Redesigning a nanobody against a Veillonella HupH domain

The surface this nanobody covers combines a helix, neighbouring strands and a loop, with greasy side chains lying among charged ones. It belongs to the HupH hydrogenase expression protein C-terminal domain-containing protein from Veillonella.

Target: MIESYGNVQAILRELQLALKRLRETGETHTIYIEKTGLTMEEQVEVMETLGRGNITINFTETDQPVEWYETQFSGIWLGTFRNARDEAIVYTLEVGRYPSLCGAFDEDIETAEDELQTWIDAADM

Starting nanobody: QVQLVETGGGLVQPGGSLRLSCTASGFTSNDGFDTWYRQAPGKQRELVAVINLEIGFTNYTDSVRGRFTISRDNTKNMVYLQMNSLKPEDTAVYYCNVFRSGSWGQGTQVTVSS

The predicted pose of the binder on its target:
């Protein structure tokens, strides 16, 4: 049985609660659209309601490229994950200050420090 | 008022291809969700494919994923449905629409029969 309007409202309330938690604690939240049980009509309704803001982020040059855009609601991001054939395979709604995959991790920063030192040494030749 | 005209249907053998076209007369927002629905005899109309180029979203019902491709030409205000590897269960009247517009065209008949 499909209860279309109630399911959309439930997703919007989940996002609203996640925004409150983000603001209060920094905790992020991710909804995988294809795992919500929403019909395609309900998915479109959610996305139409959320709209599009002004920020787009692209993660390129990988076997799994990703594009995010921030919706018109600050802190809610729609992510599109693609496979190597450029086919969309996952859509996410992520509540965060930015998509979690966009941040540099401490280990990668440490590696970058070491790698940059190598270039500094070479320039000193 | 939006007027929707679907074309491109016909009779085709299993495994064949058809390209459906949708022309819209009247005002249509360029940030809307363009859709294709279909209705088989005795069944409810079902959403088959959706596109919004502004946000980069496309989606398909599971039964057509990988076989059908929705597209939009903003310069001509045209929406298309490319249907490949057609099966008898794809037989239906196909309708284009803008999500939640409330108006329907006459549709175009697609018949897949050996």
């Amino acid at each position: 049985m499909i209860e279309s309007y109630g399911n959309v409202q439930a997703i919007l309330r989940e996002l609203q609660l996640a925004l409150k938690r983000l603001r209060e604690t920094g905790e992020t939240h991710t909804i995988y659209i294809e795992k919500t049980g929403l019909t395609m009509e309900e998915q479109v309704e959610v996305m139409e309601t959320l709209g599009r803001g002004n920020i787009t982020i692209n993660f390129t040059e990988t076997d799994q490229p990703v594009e995010w855009y921030e919706t018109q609601f600050s802190g809610i991001w729609l992510g599109t994950f693609r496979n190597a054939r450029d086919e969309a395979i996952v859509y996410t709604l992520e509540v965060g200050r930015y998509p979690s995959l966009c941040g540099a991790f401490d280990e990668d920063i440490e590696t970058a420090e070491d790698e940059l030192q190598t270039w500094i040494d070479a320039a000193d030749m | 008022q939006v007027q929707l005209v679907e074309t491109g249907g016909g009779l085709v053998q299993p495994g064949g291809s058809l390209r459906l076209s949708c022309t819209a007369s009247g005002f249509t927002s360029n940030d809307g969700f363009d859709t294709w629905y279909r209705q088989a005899p005795g069944k409810q109309r079902e959403l088959v494919a959706v596109i919004n180029l502004e946000i980069g979203f496309t989606n398909y019902t599971d039964s057509v994923r990988g076989r059908f491709t929705i597209s939009r030409d903003n310069t001509k205000n045209m929406v298309y449905l490319q249907m490949n590897s057609l099966k008898p269960e794809d037989t239906a009247v196909y309708y284009c629409n803008v999500f939640r517009s409330g108006s329907w065209g006459q549709g175009t008949q697609v018949t897949v029969s050996s």

All structures and binding effects here come from computation, not measurement. Numbering runs sequentially along each chain, without an antibody scheme. Changed residues are always the binder's, and the residues they touch are the target's.

At the start, binder Phe33 in CDR1 lies against target Val44, Met47 and Glu48, while framework Leu47 and CDR2 Val50 cover target Met40. CDR2 also reaches target Tyr91, and CDR3 meets the helix's glutamates. Each step alters the best design so far.

1. Q: Phe57 in CDR2 rests on target Met47 and Tyr91. Is the predicted effect of Phe57Leu on affinity positive, negative or null? A: Positive, and the change is kept. Leucine retains both contacts, and the backbone hydrogen bond to Tyr91 passes from binder Thr58 to Ile55 and Leu57. The smaller side chain may let the loop settle differently, although binder Glu54 now sits near the like-charged target Glu67.

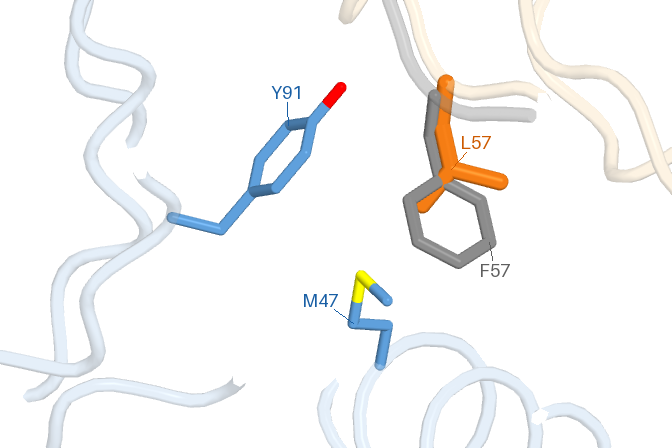
Phe57Leu by target Met47 and Tyr91, with the old binder overlaid on the new pose; old side chains are gray, new ones orange and target residues blue. The close-ups each come from a single predicted structure, whose polar contacts are dashed; some don't hold up in repeat predictions, and the text doesn't count them.

2. Q: Phe33 covers the target helix, Asn59 touches Met40, and Glu54 and Arg100 form salt bridges with Arg52 and Glu45. Is Phe33Val + Glu54Gln + Asn59Leu + Arg100Leu expected to improve, impair or maintain binding? A: It likely impairs it severely. No reliable pose emerges. Losing a large ring and both salt bridges together may be too much.

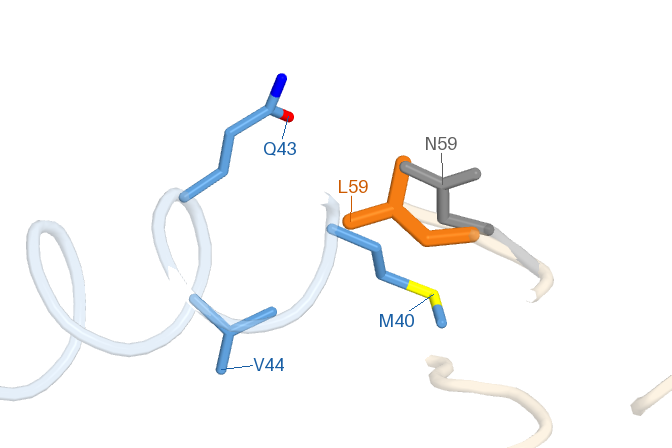
Asn59Leu near target Met40, Gln43 and Val44, overlaid on the earlier pose.

3. Q: Asp31 in CDR1 grazes target Arg52, Glu54 pairs with it, Ile55 holds Tyr91 and Asn59 touches Met40. Is the Asp31Tyr + Glu54Trp + Ile55Tyr + Asn59Trp variant predicted to bind more tightly? A: No, far more weakly. Its placement is uncertain, perhaps because three new aromatics crowd CDR2.

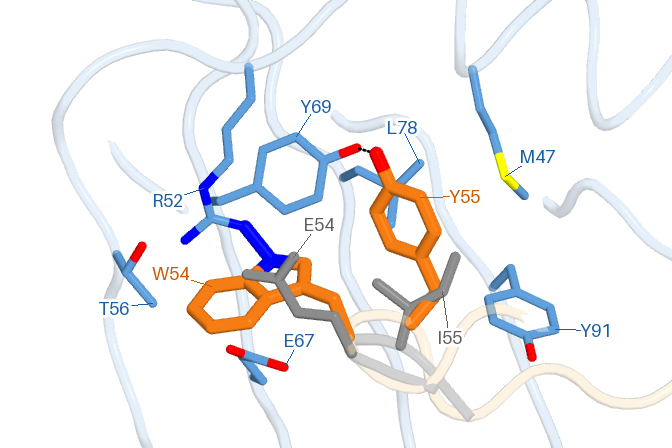
Ile55Tyr and Glu54Trp near target Arg52, Tyr69 and Tyr91.

4. Q: Phe99 in CDR3 lies across target Glu41, Val44, Glu45 and Glu48. Tighter or looser predicted binding after Phe99Pro? A: Much looser, with no dependable pose. Proline covers less surface and constrains the backbone, which this version of the binder apparently cannot absorb.

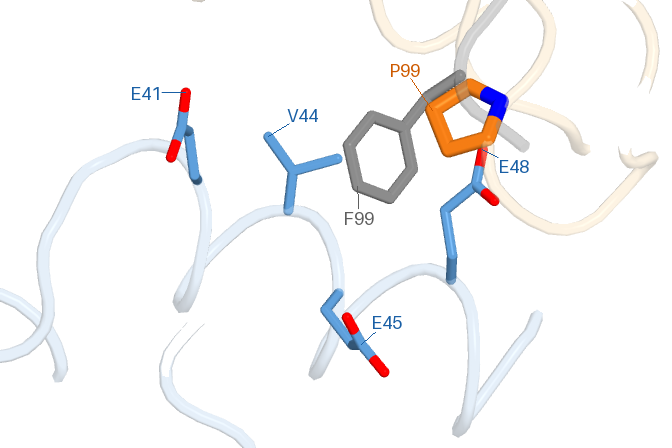
Phe99Pro beside target Glu41, Val44, Glu45 and Glu48.

5. Q: Asn30, Gly32 and Thr58 make no lasting contact, while Glu54 pairs with target Arg52. What does Asn30Asp + Gly32Tyr + Glu54Ser + Thr58Ile do to the modelled strength of the complex? A: It weakens it, and the pose is unresolved. A bulky ring replacing a flexible glycine is one suspect among the four.

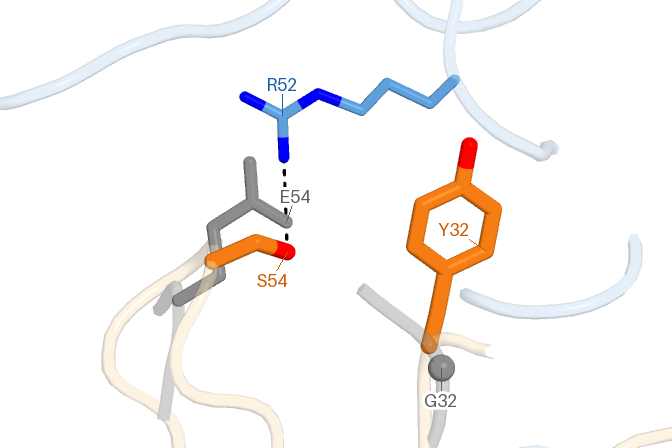
Glu54Ser and Gly32Tyr with target Arg52.

6. Q: Thr28 has no steady partner, Asp31 brushes target Arg52, Leu57 rests on Met47 and Tyr91, and Phe99 spans the helix. Is the computed effect of Thr28Leu + Asp31Tyr + Leu57Tyr + Phe99Pro on affinity positive, negative or null? A: Positive, and all four carry forward. Tyr31 lies against Arg52, and Tyr57 keeps leucine's contacts while adding a hydrogen bond to Gln43. Pro99 touches only Glu48, and Leu28 stays free. The tyrosines may offset the proline, which hurt alone, but none of the gain can be assigned to one change.

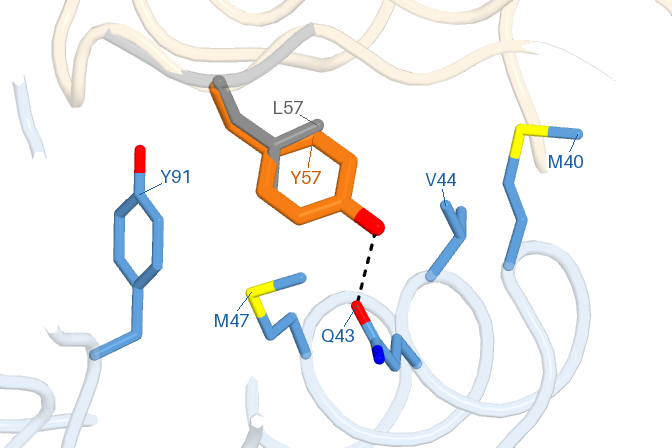
Leu57Tyr among target Gln43, Met47 and Tyr91.

7. Q: Asp34 in CDR1 has no steady contact with the target. Should Asp34Leu improve, impair or maintain binding in the model? A: It likely impairs it greatly, leaving no trustworthy pose. The contacts do not explain why.

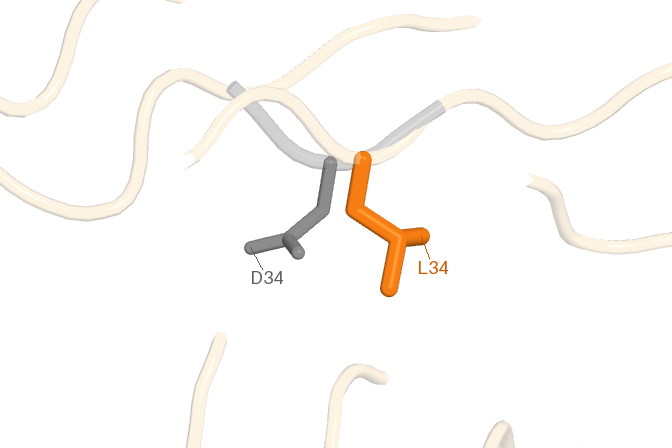
Asp34Leu, with no target residue close enough to draw.

8. Q: Tyr31 leans on target Arg52; Ile55 on Tyr69, Leu78 and Tyr91; and Tyr57 on Gln43, Met47 and Tyr91. Arg100 bonds to Glu45 and Thr49. Is the Tyr31Trp + Ile55Thr + Tyr57Val + Arg100Val variant predicted to bind more tightly? A: No, much more weakly. The binder cannot be placed reliably, possibly because the smaller residues at 55 and 57 leave hydrophobic surface uncovered.

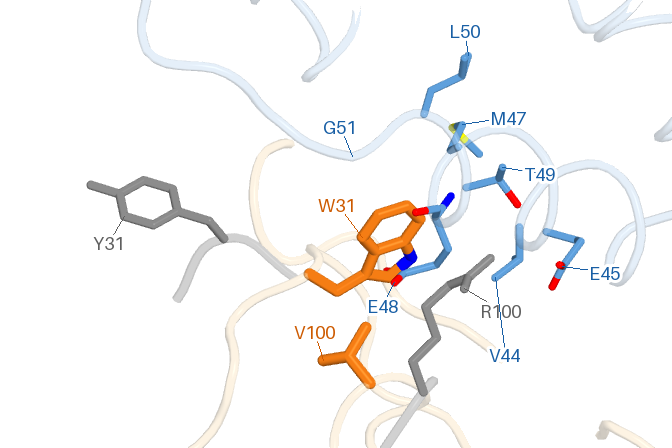
Tyr31Trp and Arg100Val near target Glu45, Glu48 and Thr49, overlaid on the earlier pose.

9. Q: Phe33 and Tyr57 flank target Met47, while Glu54 and Arg100 pair with Arg52 and Glu45. Tighter or looser modelled binding after Phe33Ser + Glu54Tyr + Tyr57Trp + Arg100Lys? A: Far looser, with no convincing pose. Serine cannot replace phenylalanine's greasy face, and tryptophan lacks the hydroxyl that probably reaches Gln43; either could contribute.

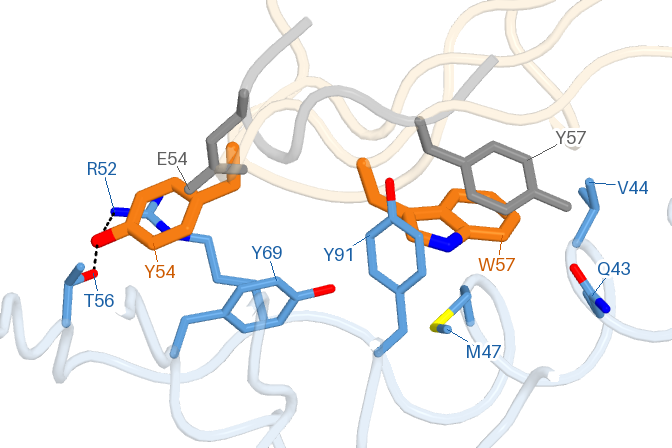
Tyr57Trp and Glu54Tyr near target Gln43, Met47, Arg52 and Tyr91.

10. Q: Tyr31 touches target Arg52, Phe33 and Pro99 meet the helix, and Ile55 sits on the strands. What does Tyr31Gln + Phe33Leu + Ile55Leu + Pro99Val do to the predicted strength of the complex? A: It weakens it sharply, and no pose is credible. Three changes preserve hydrophobic character, so shape may matter too, though the loss of Tyr31 clouds that reading.

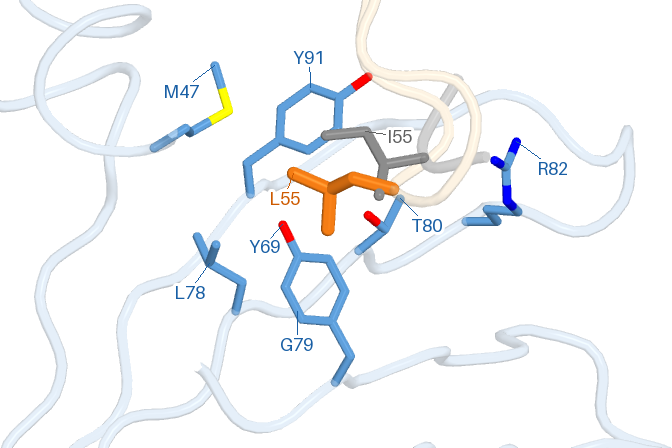
Ile55Leu near target Tyr69, Leu78 and Tyr91.

11. Q: Tyr31 contacts target Arg52, Ile55 the strands, Asn59 Met40, and Arg100 both Glu45 and Thr49. Is the expected effect of Tyr31Gln + Ile55Met + Asn59Lys + Arg100Lys on affinity positive, negative or null? A: Strongly negative, with an uncertain pose. Four long, flexible side chains may define the fit poorly.

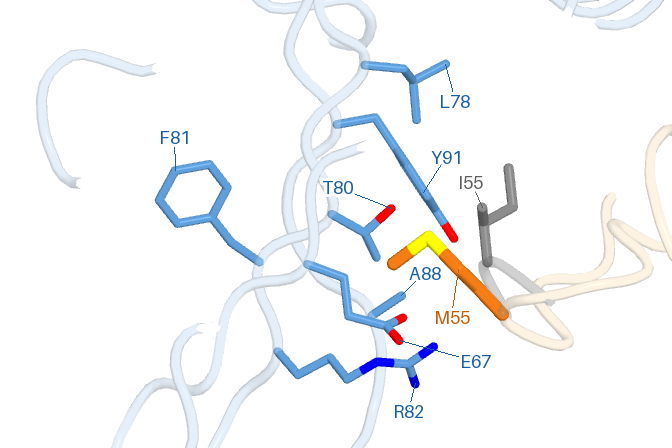
Ile55Met near target Leu78, Thr80 and Tyr91, overlaid on the earlier pose.

12. Q: Gly32 in CDR1 makes no persistent contact. Is Gly32Asn predicted to improve, impair or maintain binding? A: It likely impairs it badly. Asn32 hydrogen-bonds to target Glu48, and binder Asn52 and Asn59 gain bonds to target Tyr69 and Gln43. However, Tyr31 loses Arg52 and Ile55 loses Tyr91. The added side chain seems to shift the binder away from more valuable contacts.

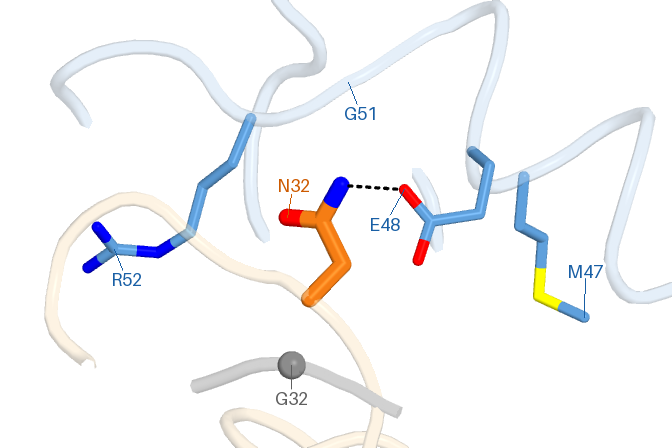
Gly32Asn beside target Met47, Glu48 and Arg52.

13. Q: Ile55 nestles against target Tyr69, Leu78 and Tyr91, and Arg100 bonds to Glu45 and Thr49. Is the Ile55Val + Arg100Lys variant expected to bind more tightly? A: No, far more weakly, and without a settled pose. Both changes are conservative, but valine fills less space and lysine offers fewer hydrogen bonds. Either might be responsible.

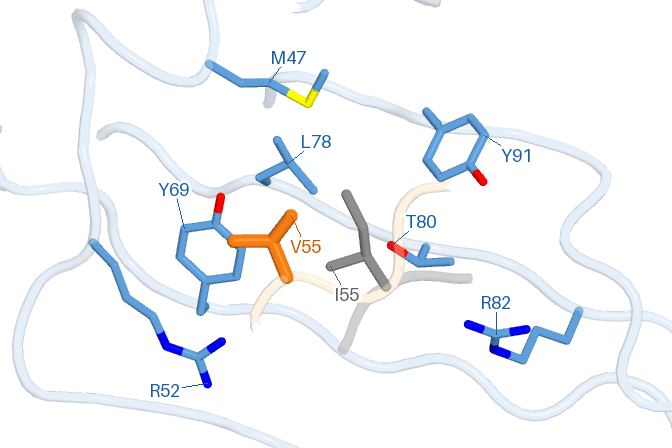
Ile55Val near target Tyr69, Leu78 and Tyr91.

14. Q: Besides its side-chain contacts on the strands, Ile55 makes a backbone hydrogen bond to target Tyr91. Tighter or looser predicted binding after Ile55Asp? A: Much looser, with no reliable placement. A short, charged side chain probably pays heavily for shedding water against leucine and aromatic rings.

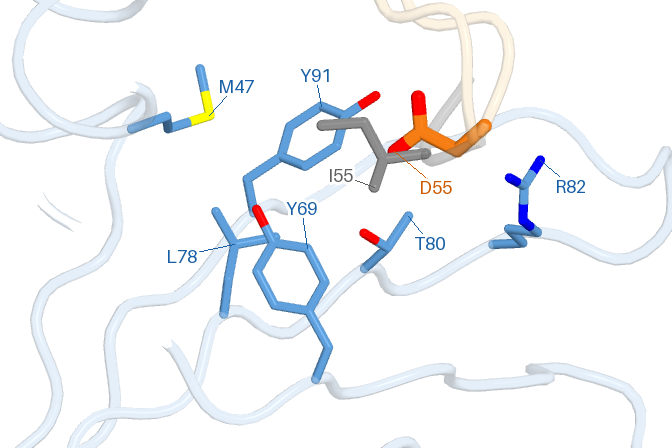
Ile55Asp near target Tyr69, Leu78 and Tyr91, overlaid on the earlier pose.

15. Q: Phe33 covers target Val44, Met47 and Glu48, and Asn59 touches Met40. What does Phe33Leu + Asn59Lys do to the computed strength of the complex? A: It weakens it greatly, leaving the pose in doubt. Leucine may cover the helix less well, or lysine's charge may be unwelcome beside methionine.

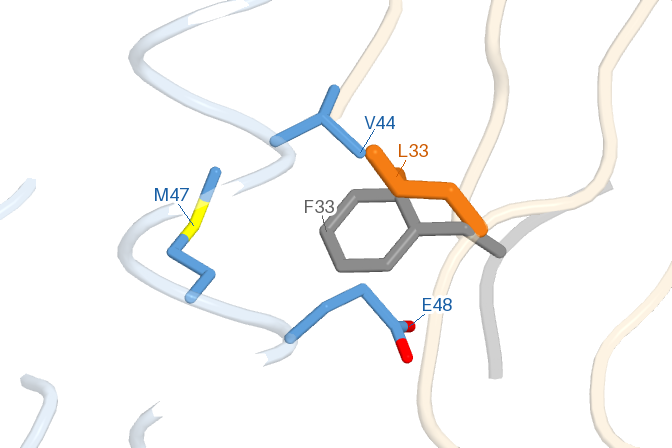
Phe33Leu by target Val44, Met47 and Glu48, overlaid on the earlier pose.

16. Q: Asn30 has no regular partner, and Glu54 forms a salt bridge with target Arg52. Is the predicted effect of Asn30Asp + Glu54Gly on affinity positive, negative or null? A: Positive, and both are kept. Asp30 stays free, Gly54 only skims target Glu67 and Arg82, and binder Tyr31 gains a hydrogen bond to Glu67. Removing an acid near Glu67 may be worth more than the salt bridge, although neither change is tested alone.

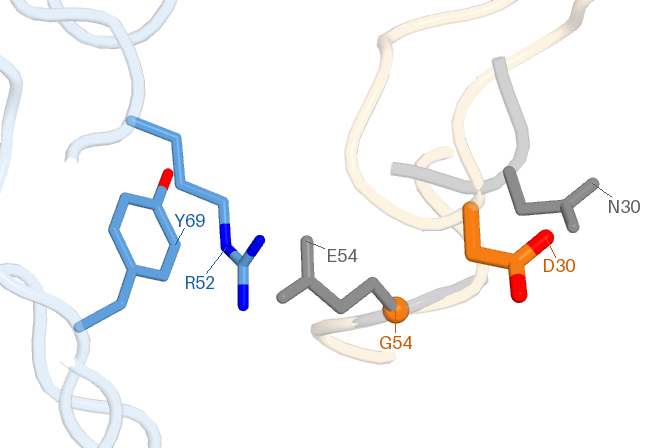
Glu54Gly and Asn30Asp with target Arg52 and Tyr69.

17. Q: Neither Asp34 nor Gly102 in CDR3 touches the target steadily. Is Asp34Leu + Gly102Ser expected to improve, impair or maintain binding? A: It likely impairs it severely, and no pose is dependable. This echoes step 7, again with no explanation in the contacts.

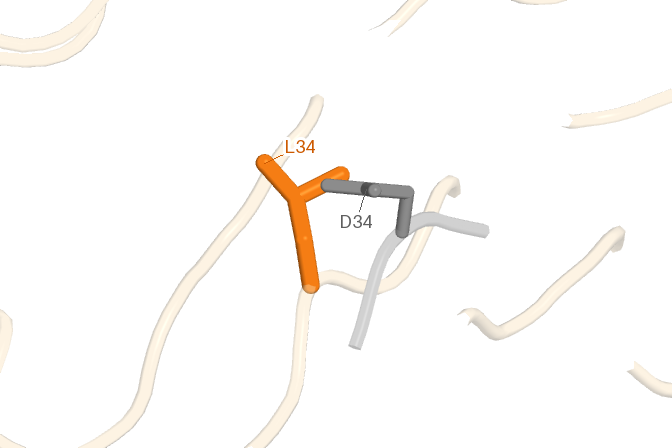
Asp34Leu, with no target residue within drawing range.

18. Q: Asp34, Leu53 and Thr58 lack steady contacts, while Arg100 now rests on target Glu48 and hydrogen-bonds to Thr49. Is the Asp34Leu + Leu53Ser + Thr58Ile + Arg100Ser variant predicted to bind more tightly? A: Yes, and all four are kept. Ser100 only brushes Glu48 and the others still have no steady partner, so contacts do not account for the gain. Asp34Leu, part of two earlier losses, may depend on the changes accompanying it.

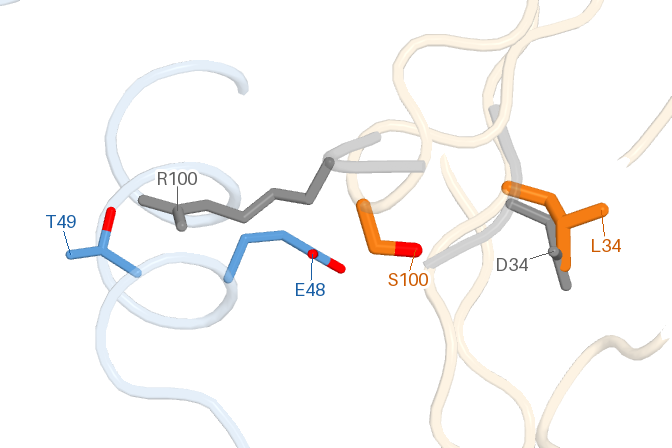
Arg100Ser and Asp34Leu with target Glu48 and Thr49.

The design from step 18 is the best overall, with a confidently modelled interface and far better predicted binding than the start.

Final nanobody: QVQLVETGGGLVQPGGSLRLSCTASGFLSDYGFLTWYRQAPGKQRELVAVINSGIGYINYTDSVRGRFTISRDNTKNMVYLQMNSLKPEDTAVYYCNVPSSGSWGQGTQVTVSS

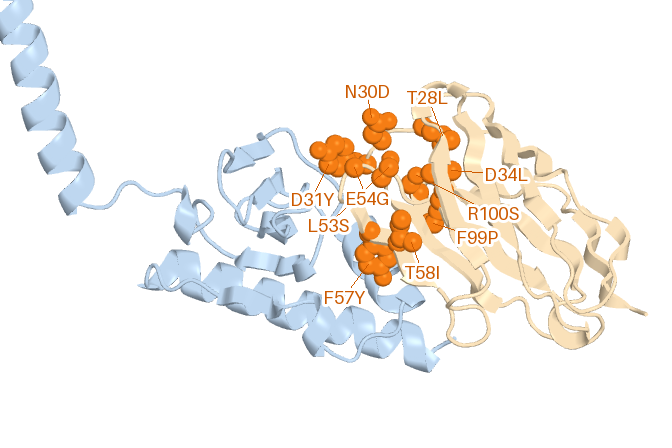
The whole final complex, with the target pale blue, the binder pale orange and side chains that differ from the start as orange spheres.

What does this target want? The predictions favor hydrophobic cover for its helix: binder Phe33 over target Val44, Met47 and Glu48, and binder Leu47 and Val50 over Met40, with Asn59 alongside and Pro99 against Glu48. At target Tyr91, they favor backbone hydrogen bonds from binder positions 55 to 57, isoleucine at 55, and a tyrosine at 57 that also reaches Gln43. Binder Tyr31 suits target Arg52, Glu67 and Tyr69, offering a ring to lie against them and a hydroxyl for the acid. The salt bridges from binder positions 54 and 100 appear dispensable, since the best design has small residues at both.

The predictions argue against a charge at binder position 55 and against replacing Gly32. Every variant that replaces Phe33 or Ile55 fares much worse, though most carry other changes too. Phe99Pro and Asp34Leu each lower predicted binding alone yet belong to the best design, so they are favored only in the combinations where they succeed.